The target is a hemerythrin-like domain-containing protein from Planctomycetota.

Target sequence: MEVIEWNESYSVGVEELDEQHKRLFKMINTLFEAPATGMGPQSLSYLLADMREYASVHFSTEERYMSECAYPDTANHIRAHQYYRNQVNALCARNVTDKSQLPADMLRFLYEWLAEHILSCDKRYAPFLARDRSTGQLSGSTSTPLRRR

Starting minibinder: MSREERIIRKLRRKIRRHNRRIAEIERESRGGEEARAQIEGLRFMIEAIEEFIEFLEEEIRRQQ

Predicted complex (target, then binder):
Amino acid sequence: MEVIEWNESYSVGVEELDEQHKRLFKMINTLFEAPATGMGPQSLSYLLADMREYASVHFSTEERYMSECAYPDTANHIRAHQYYRNQVNALCARNVTDKSQLPADMLRFLYEWLAEHILSCDKRYAPFLARDRSTGQLSGSTSTPLRRR
Amino acid sequence: MSREERIIRKLRRKIRRHNRRIAEIERESRGGEEARAQIEGLRFMIEAIEEFIEFLEEEIRRQQ
Repeated sequence: MEVIEWNESYSVGVEELDEQHKRLFKMINTLFEAPATGMGPQSLSYLLADMREYASVHFSTEERYMSECAYPDTANHIRAHQYYRNQVNALCARNVTDKSQLPADMLRFLYEWLAEHILSCDKRYAPFLARDRSTGQLSGSTSTPLRRR
Repeated sequence: MSREERIIRKLRRKIRRHNRRIAEIERESRGGEEARAQIEGLRFMIEAIEEFIEFLEEEIRRQQ
């Protein structure tokens, strides 16, 4: 049983973004589920690489959606993404030198990111994405322009 | 019950499971290197989880 579970109330209304958010849940739960013999330096390195890949894919996707719907607070959101990248780089540097407290610090960072960014900050753009989808500006599902205005 | 409180309850169950596993290894073991490595890994995980629980407890206090 997963310690931190996805709830549909966390959805931002876009499947692509929701699936990417679920990757963060998996990363946190992996830290709780890692076996004692699997918590060697290579296991933490793989998870840190996953945290970097999450940022590469998700932030790029999310920034595109926010730009396309003209979300007013896009600039602040992008700054939060840079903060995440900086923190992950700092964790990676510690993985090379001193990893005694690294899992606890990774858990704290990922949970804070989940709670403050994913479950709160990202929810704020959802109404803008919903409004944009009703005007057809964001949709890639139709070859025919929407006439609703 | 808050999301943090539910998480803490699940984590405490996981700690109890890990402690039971340590006791089993200690009872069955002749003190070999493999058994010591397993116990050290389990204790490392318990310590990380305990620190995270403390963090969550602080978050709950801040919300009050």

Every structure and effect described here comes from computational prediction, not from measurement.

## Design 1

Q: The binder's Ile7 packs against the target's Val3, Ile4 and Tyr111, while its Gly41 has no steady contact. What does I7L+G41T do?

A: Predicted binding is reduced, so the starting design remains the baseline. Thr41 hydrogen-bonds to the backbone of target Ser100, but Leu7 misses Tyr111. The binder shifts, and its Arg3 and Glu4 lose their hydrogen bonds to that tyrosine, which may outweigh the gain.

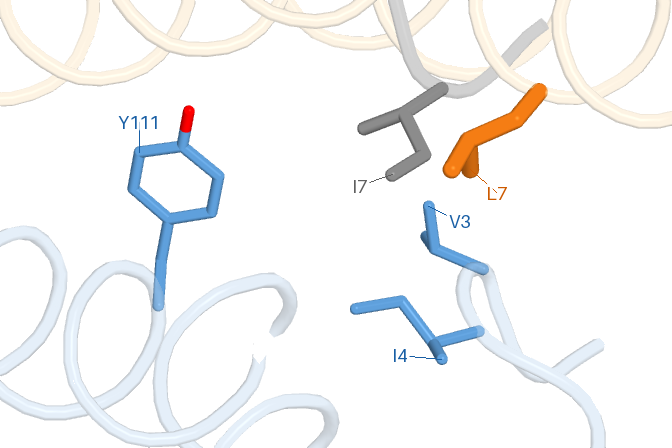
I7L near target Val3, Ile4 and Tyr111, with the old side chain gray, the new one orange and target residues blue. Here and below, any dashes link polar atoms that lie close in one sampled model; the text goes by what most predictions agree on, which may be fewer bonds.

## Design 2

Q: Binder Arg3 hydrogen-bonds to target Tyr111 and rests against Leu119. How does R3Y fare?

A: It is predicted to be deleterious and is dropped. The new tyrosine only grazes the target's Ile4, Tyr10 and Tyr111, and binder Glu4 stops packing against Tyr111. The rigid ring may fit poorly here and unsettle its neighbor.

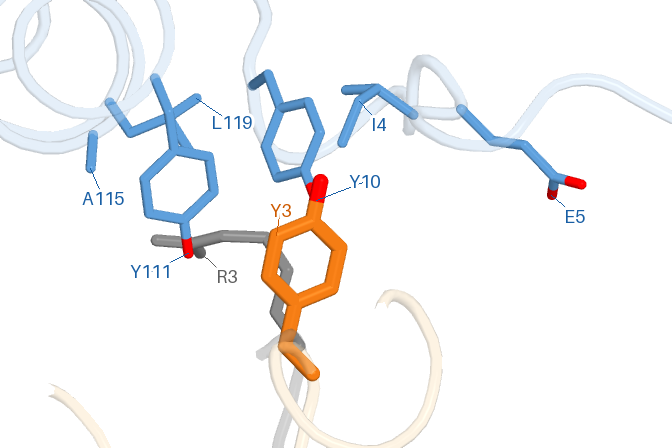
R3Y with target Ile4, Tyr10, Tyr111 and Leu119.

## Design 3

Q: Binder Lys10 touches target Val3, bonds to the Glu2 backbone and forms a salt bridge with Glu5. Binder Glu59 lies near the like-charged target Glu112. What follows from K10R+E59R?

A: Predicted binding is improved, and this becomes the baseline. Arg10 keeps the lysine's contacts and adds the target's Met1 and a hydrogen bond to the Val3 backbone. Arg59 packs against target Tyr111 and pairs with Glu116. Turning repulsion into attraction plausibly helps, though the two replacements are not tested separately.

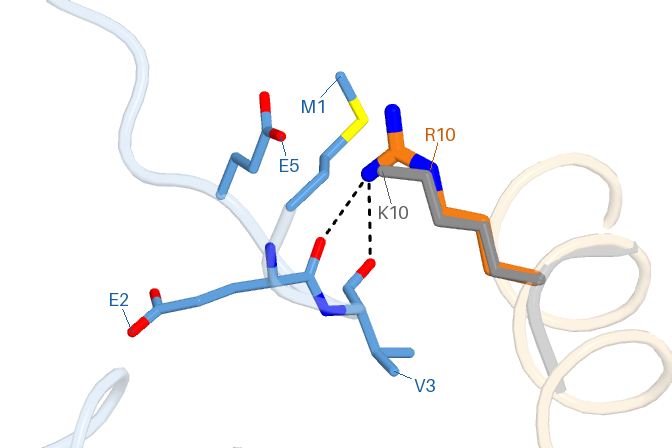
K10R beside target Met1, Glu2, Val3 and Glu5.

## Design 4

Q: Binder Phe52 sits among the target's Phe32, Leu107, Arg108 and Tyr111. What happens with F52L?

A: The replacement is predicted to destabilize the complex greatly, and the baseline stands. Leu52 reaches only Phe32 and Leu107, and binder Arg3 loses its hydrogen bond to Tyr111. Leucine is hydrophobic too, but apparently lacks the broad, flat surface needed to span this site.

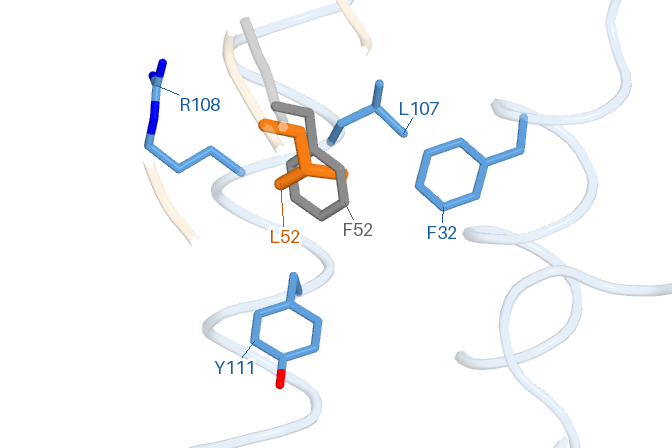
F52L among target Phe32, Leu107, Arg108 and Tyr111.

## Design 5

Q: Binder Leu11 touches target Val3 and Phe32, and Ala48 touches Pro103 and Ala104. Binder Phe55 lies against target Arg108, Tyr111 and Glu112, and Leu56 against Tyr111. What about L11I+A48P+F55E+L56F?

A: Predicted binding is sharply reduced, and none is kept. Ile11 and Phe56 retain the old partners, Pro48 touches only Ala104, and Glu55 trades the ring's packing for a salt bridge with Arg108. That lost packing and a proline straining the second helix are both plausible causes.

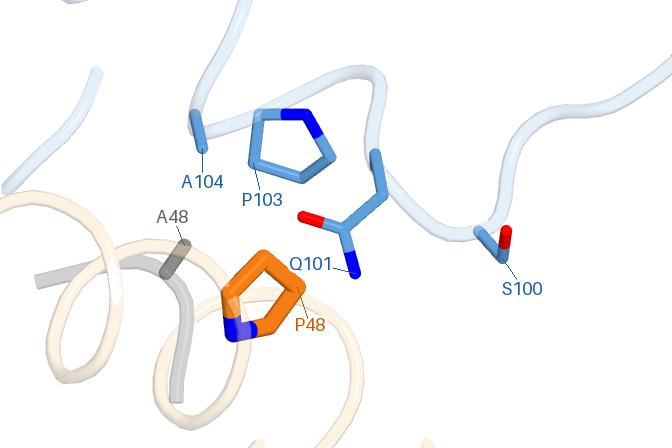
A48P near target Pro103 and Ala104.

## Design 6

Q: Binder Glu4 packs against target Tyr111 and hydrogen-bonds to it, while binder Leu56 also touches it. What is the effect of E4V+L56I?

A: The pair is predicted to be strongly deleterious and is discarded. Ile56 still meets Tyr111, but Val4 hardly reaches it and cannot supply the hydrogen bond. The binder's Arg3, Ile7 and Phe55 also lose contacts with this ring, suggesting that the whole cluster around it loosens.

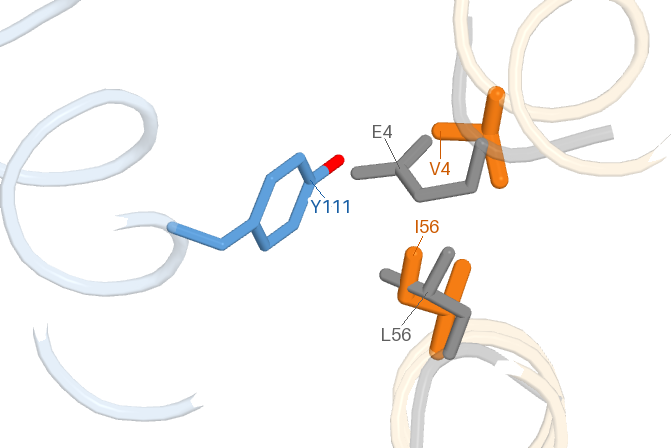
E4V+L56I around target Tyr111.

## Design 7

Q: In the baseline, binder Ile7 touches target Ile4 and Tyr111, and binder Phe52 touches Phe32, Leu107, Arg108 and Tyr111. How does I7V+F52Y turn out?

A: Predicted binding is greatly reduced, so the baseline stays. The variant cannot be placed reliably on the target, leaving no contacts to explain the result. An added hydroxyl might suit the largely nonpolar site poorly, or valine might leave a gap.

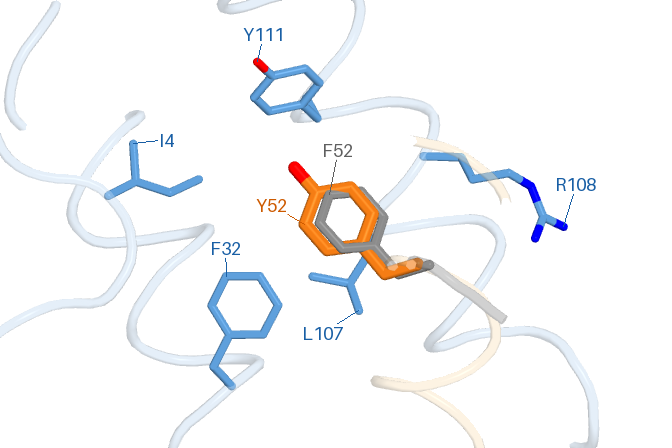
F52Y laid onto the baseline's pose, with target Phe32, Leu107, Arg108 and Tyr111.

## Design 8

Q: Binder Met45, on the second helix, now touches only target Pro35. What does M45Y bring?

A: It is predicted to stabilize the complex and is carried forward. Tyr45 packs against the target's Ala34, Pro35, Met39, Gly40, Leu44 and Pro103, and hydrogen-bonds to the Gly40 backbone. Binder His18 also gains contact with target Pro35 and Ala36. The ring probably fills space beside the target's loop, whose exposed backbone offers a polar partner.

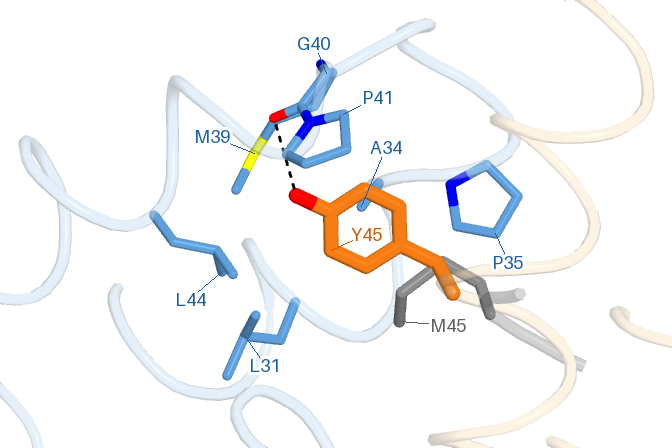
M45Y with target Ala34, Pro35, Met39, Gly40 and Leu44.

## Design 9

Q: Binder Ala48 rests on target Pro103 and Ala104, while binder Glu51 touches Ala104 and hydrogen-bonds to Gln101. Where does A48G+E51Q lead?

A: Predicted binding is essentially unchanged, and the baseline is retained. Gly48 makes only faint contact, while Gln51 preserves both of the glutamate's interactions. Neither the alanine's methyl group nor the negative charge seems essential.

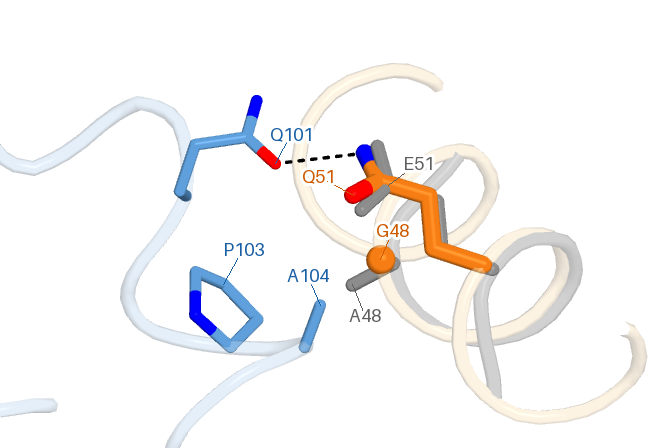
A48G+E51Q facing target Gln101, Pro103 and Ala104.

## Design 10

Q: Binder Phe52 contacts target Phe32, Leu107, Arg108 and Tyr111, and binder Phe55 contacts Arg108 and Glu112. What comes of F52N+F55A?

A: Together they are predicted to destabilize the complex severely, and both are dropped. No trustworthy binding arrangement emerges, so new contacts are unknown. Exchanging two rings for a small polar group and a methyl presumably removes much of the hydrophobic core of the interface.

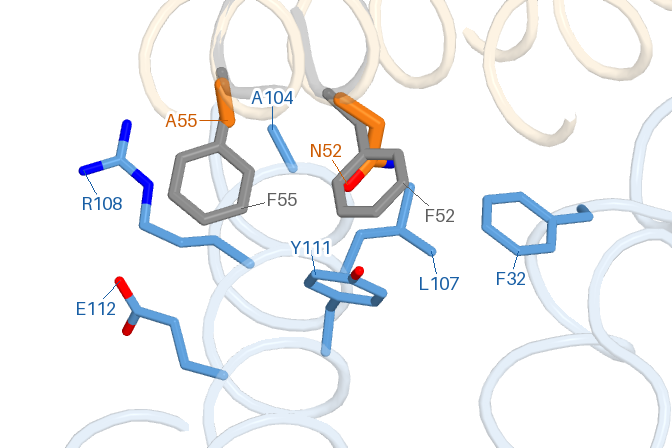
F52N+F55A laid onto the baseline's pose, with target Phe32, Leu107, Arg108, Tyr111 and Glu112.

## Design 11

Q: Binder His18 touches target Pro35 and Ala36, and binder Tyr45 packs broadly around the Met39 and Gly40 loop. What does H18I+Y45M do?

A: Predicted binding is reduced, and the baseline holds. Ile18 finds no lasting partner, and Met45 again touches only Pro35. Since this undoes the replacement tested alone in design 8, losing the tyrosine probably explains at least part of the decline.

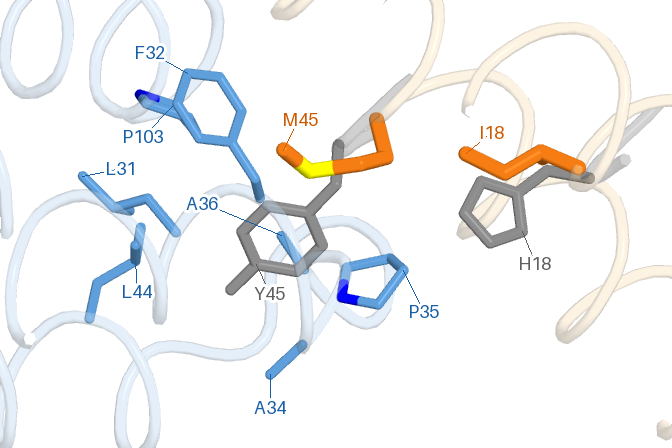
H18I+Y45M near target Ala34, Pro35, Ala36, Leu44 and Pro103.

## Design 12

Q: Binder Phe44 packs against the target's Pro41, Leu44, Lys99 and Pro103. Binder Glu51 still meets target Gln101 and Ala104. How does F44V+E51I compare?

A: This combination is predicted to be deleterious and is set aside. Val44 makes no steady contact, Ile51 keeps only Ala104, and binder Tyr45 loses its bond to the Gly40 backbone while gaining one to the backbone of target Phe32. Valine looks too short for its site, although the isoleucine may also contribute.

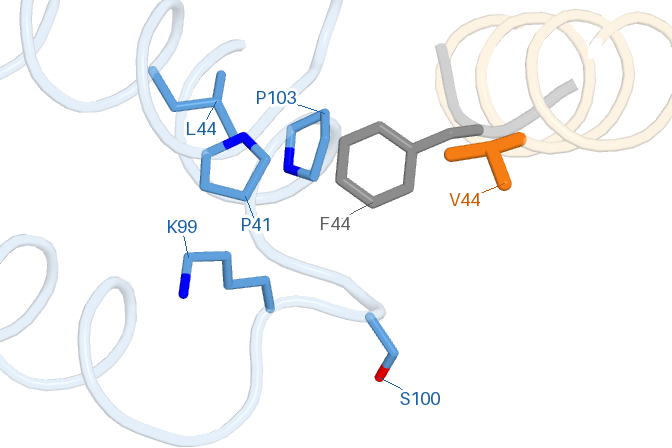
F44V with target Pro41, Leu44, Lys99 and Pro103.

## Design 13

Q: Binder Arg3 hydrogen-bonds to target Tyr111, and binder Glu51 does so to target Gln101 while touching Ala104. What happens with R3D+E51L?

A: The pair is predicted to be about neutral and is not adopted. Asp3 has no consistent contact, and Leu51 touches only Ala104. Both hydrogen bonds therefore seem dispensable, which points toward the valine as the likelier cause in design 12.

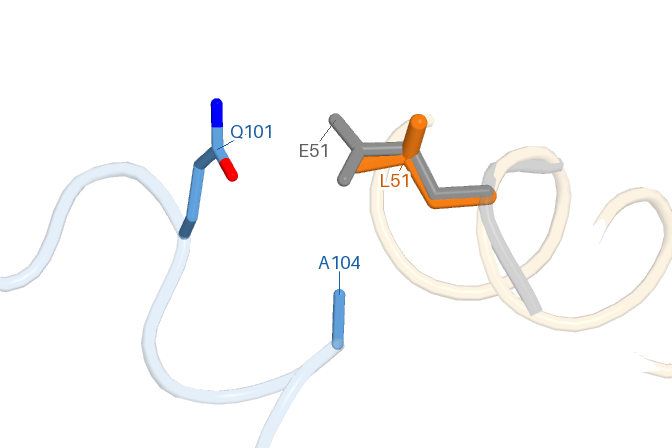
E51L beside target Gln101 and Ala104.

## Design 14

Q: Binder Arg10 packs against target Val3 and bonds to the Glu2 and Val3 backbone, while binder Arg21 has no steady contact. What about R10H+R21K?

A: Predicted binding is roughly unchanged, leaving the baseline in place. His10 keeps the packing without the hydrogen bonds, and Lys21 stays unengaged. Those bonds appear to add little, hinting that Arg59 matters more in design 3.

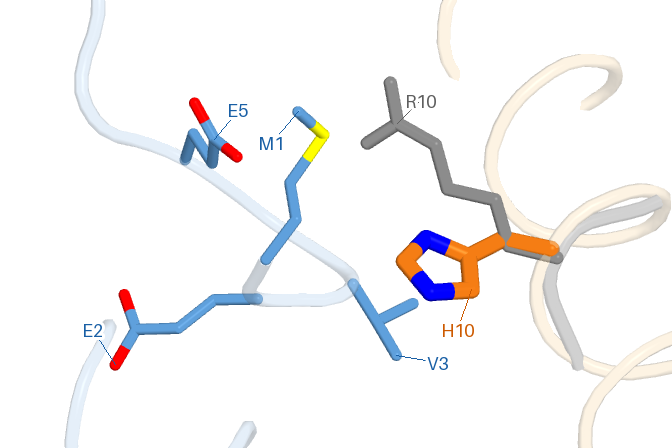
R10H near target Glu2, Val3 and Glu5.

## Design 15

Q: Binder Arg3 bonds to target Tyr111, and binder Leu11 lies against target Val3 and Phe32. What is the effect of R3E+L11Q?

A: The replacements are predicted to destabilize the complex and are not kept. Glu3 merely brushes target Val3. Gln11 keeps the leucine's partners, but the binder's Ile7, Arg10 and Lys14 each lose packing. Because design 13 tolerates an acid at position 3, the likelier cause is a polar amide on a hydrophobic patch.

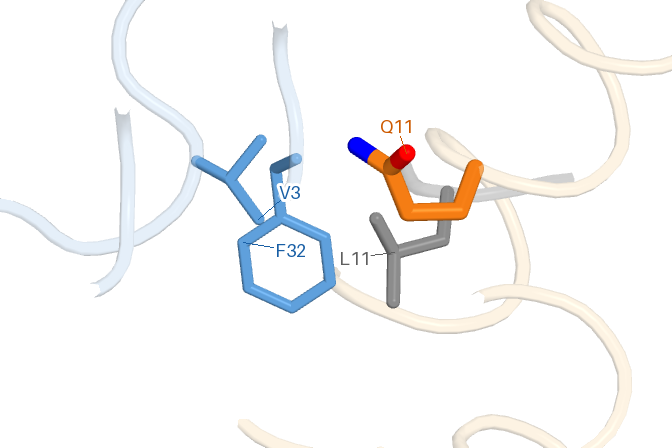
L11Q against target Val3 and Phe32.

## Design 16

Q: Binder Phe44 touches the target's Pro41, Leu44, Lys99 and Pro103. How does F44Y fare?

A: It is predicted to be close to neutral, so the baseline keeps phenylalanine. Tyr44 retains Leu44 and Pro103 and hydrogen-bonds to the Lys99 backbone, but no longer packs against Pro41 or Lys99. The gain and losses may roughly cancel.

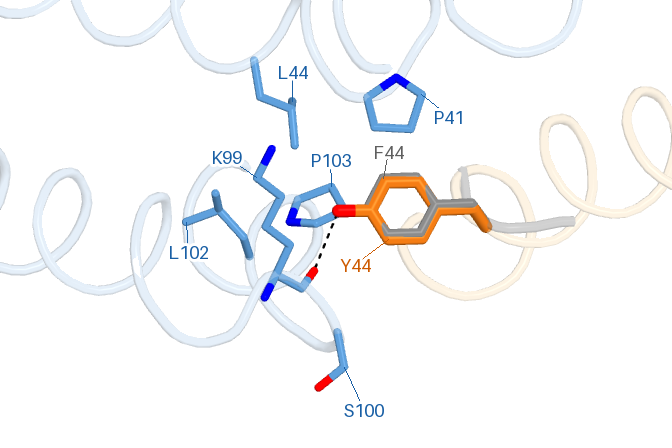
F44Y among target Pro41, Leu44, Lys99 and Pro103.

## Design 17

Q: Binder Arg3 bonds to target Tyr111, and binder Gly41 lacks a steady partner. Binder Phe44 touches target Pro41, Leu44, Lys99 and Pro103, and binder Ile49 touches Phe32 and Pro35. What follows from R3L+G41I+F44Y+I49F?

A: Predicted binding is improved, and all four are carried forward. Leu3 packs against target Tyr111, Ile41 meets Gly38 and Gly40, and Phe49 adds Leu31 and Leu107 to the isoleucine's partners. Tyr44 bonds to the Lys99 backbone and touches the target's Pro41, Leu44, Ser100 and Pro103. Broader hydrophobic coverage is a plausible reason. F44Y alone is neutral, so the gain probably involves the others, but none can be singled out.

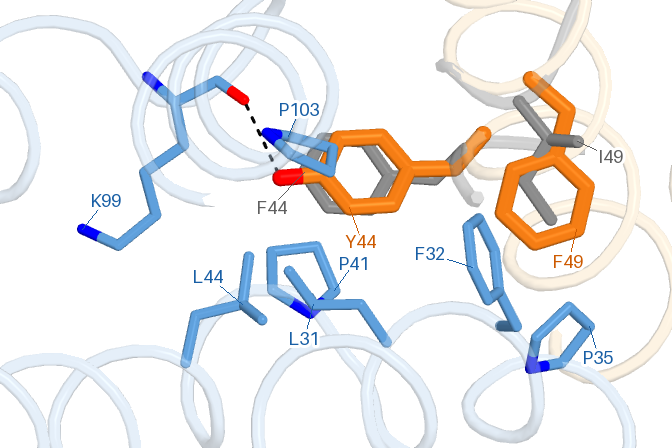
F44Y+I49F with target Leu31, Phe32, Pro35, Pro41, Leu44, Lys99 and Pro103.

## What the predictions favor

Design 17 is the best overall, with a confidently modelled interface and predicted binding greatly improved over the start. It carries R3L+K10R+G41I+F44Y+M45Y+I49F+E59R.

Final sequence: MSLEERIIRRLRRKIRRHNRRIAEIERESRGGEEARAQIEILRYYIEAFEEFIEFLEERIRRQQ

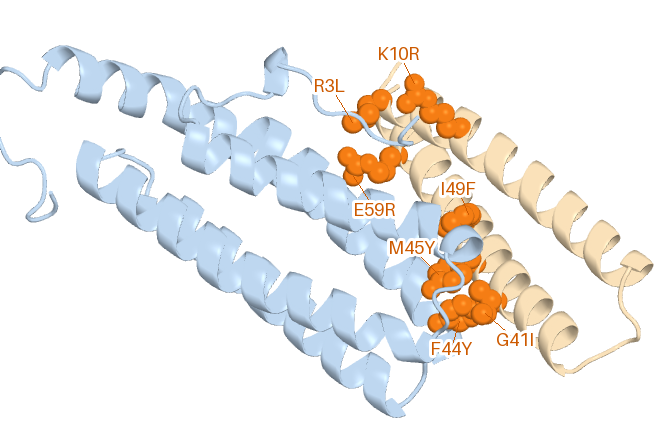
The final complex, with the target pale blue, the binder pale orange and side chains that differ from the start as orange spheres.

The predictions favor a hydrophobic core over the target's Phe32, Leu107, Arg108 and Tyr111. Phenylalanine at binder position 52 has the clearest support, since even leucine is far inferior. Around it, the better designs keep Phe55, Leu56, Ile7 and Leu11, with Glu4 hydrogen-bonding to target Tyr111, although the evidence for these comes from combined replacements.

Near the target's loop and Pro103, the predictions favor tyrosine at binder position 45 and either phenylalanine or tyrosine at 44. Phe49 and Ile41 extend this packing, and Arg59 suits the acidic patch of target Glu112 and Glu116, but their individual contributions remain uncertain. Binder positions 3, 10 and 51 accept several side chains.

The changes to avoid, by these predictions, are shrinking the aromatic residues, putting polar groups on the hydrophobic patches, and loosening the cluster around target Tyr111. Tyrosine at binder position 3 is also disfavored, and proline within the second helix is suspect.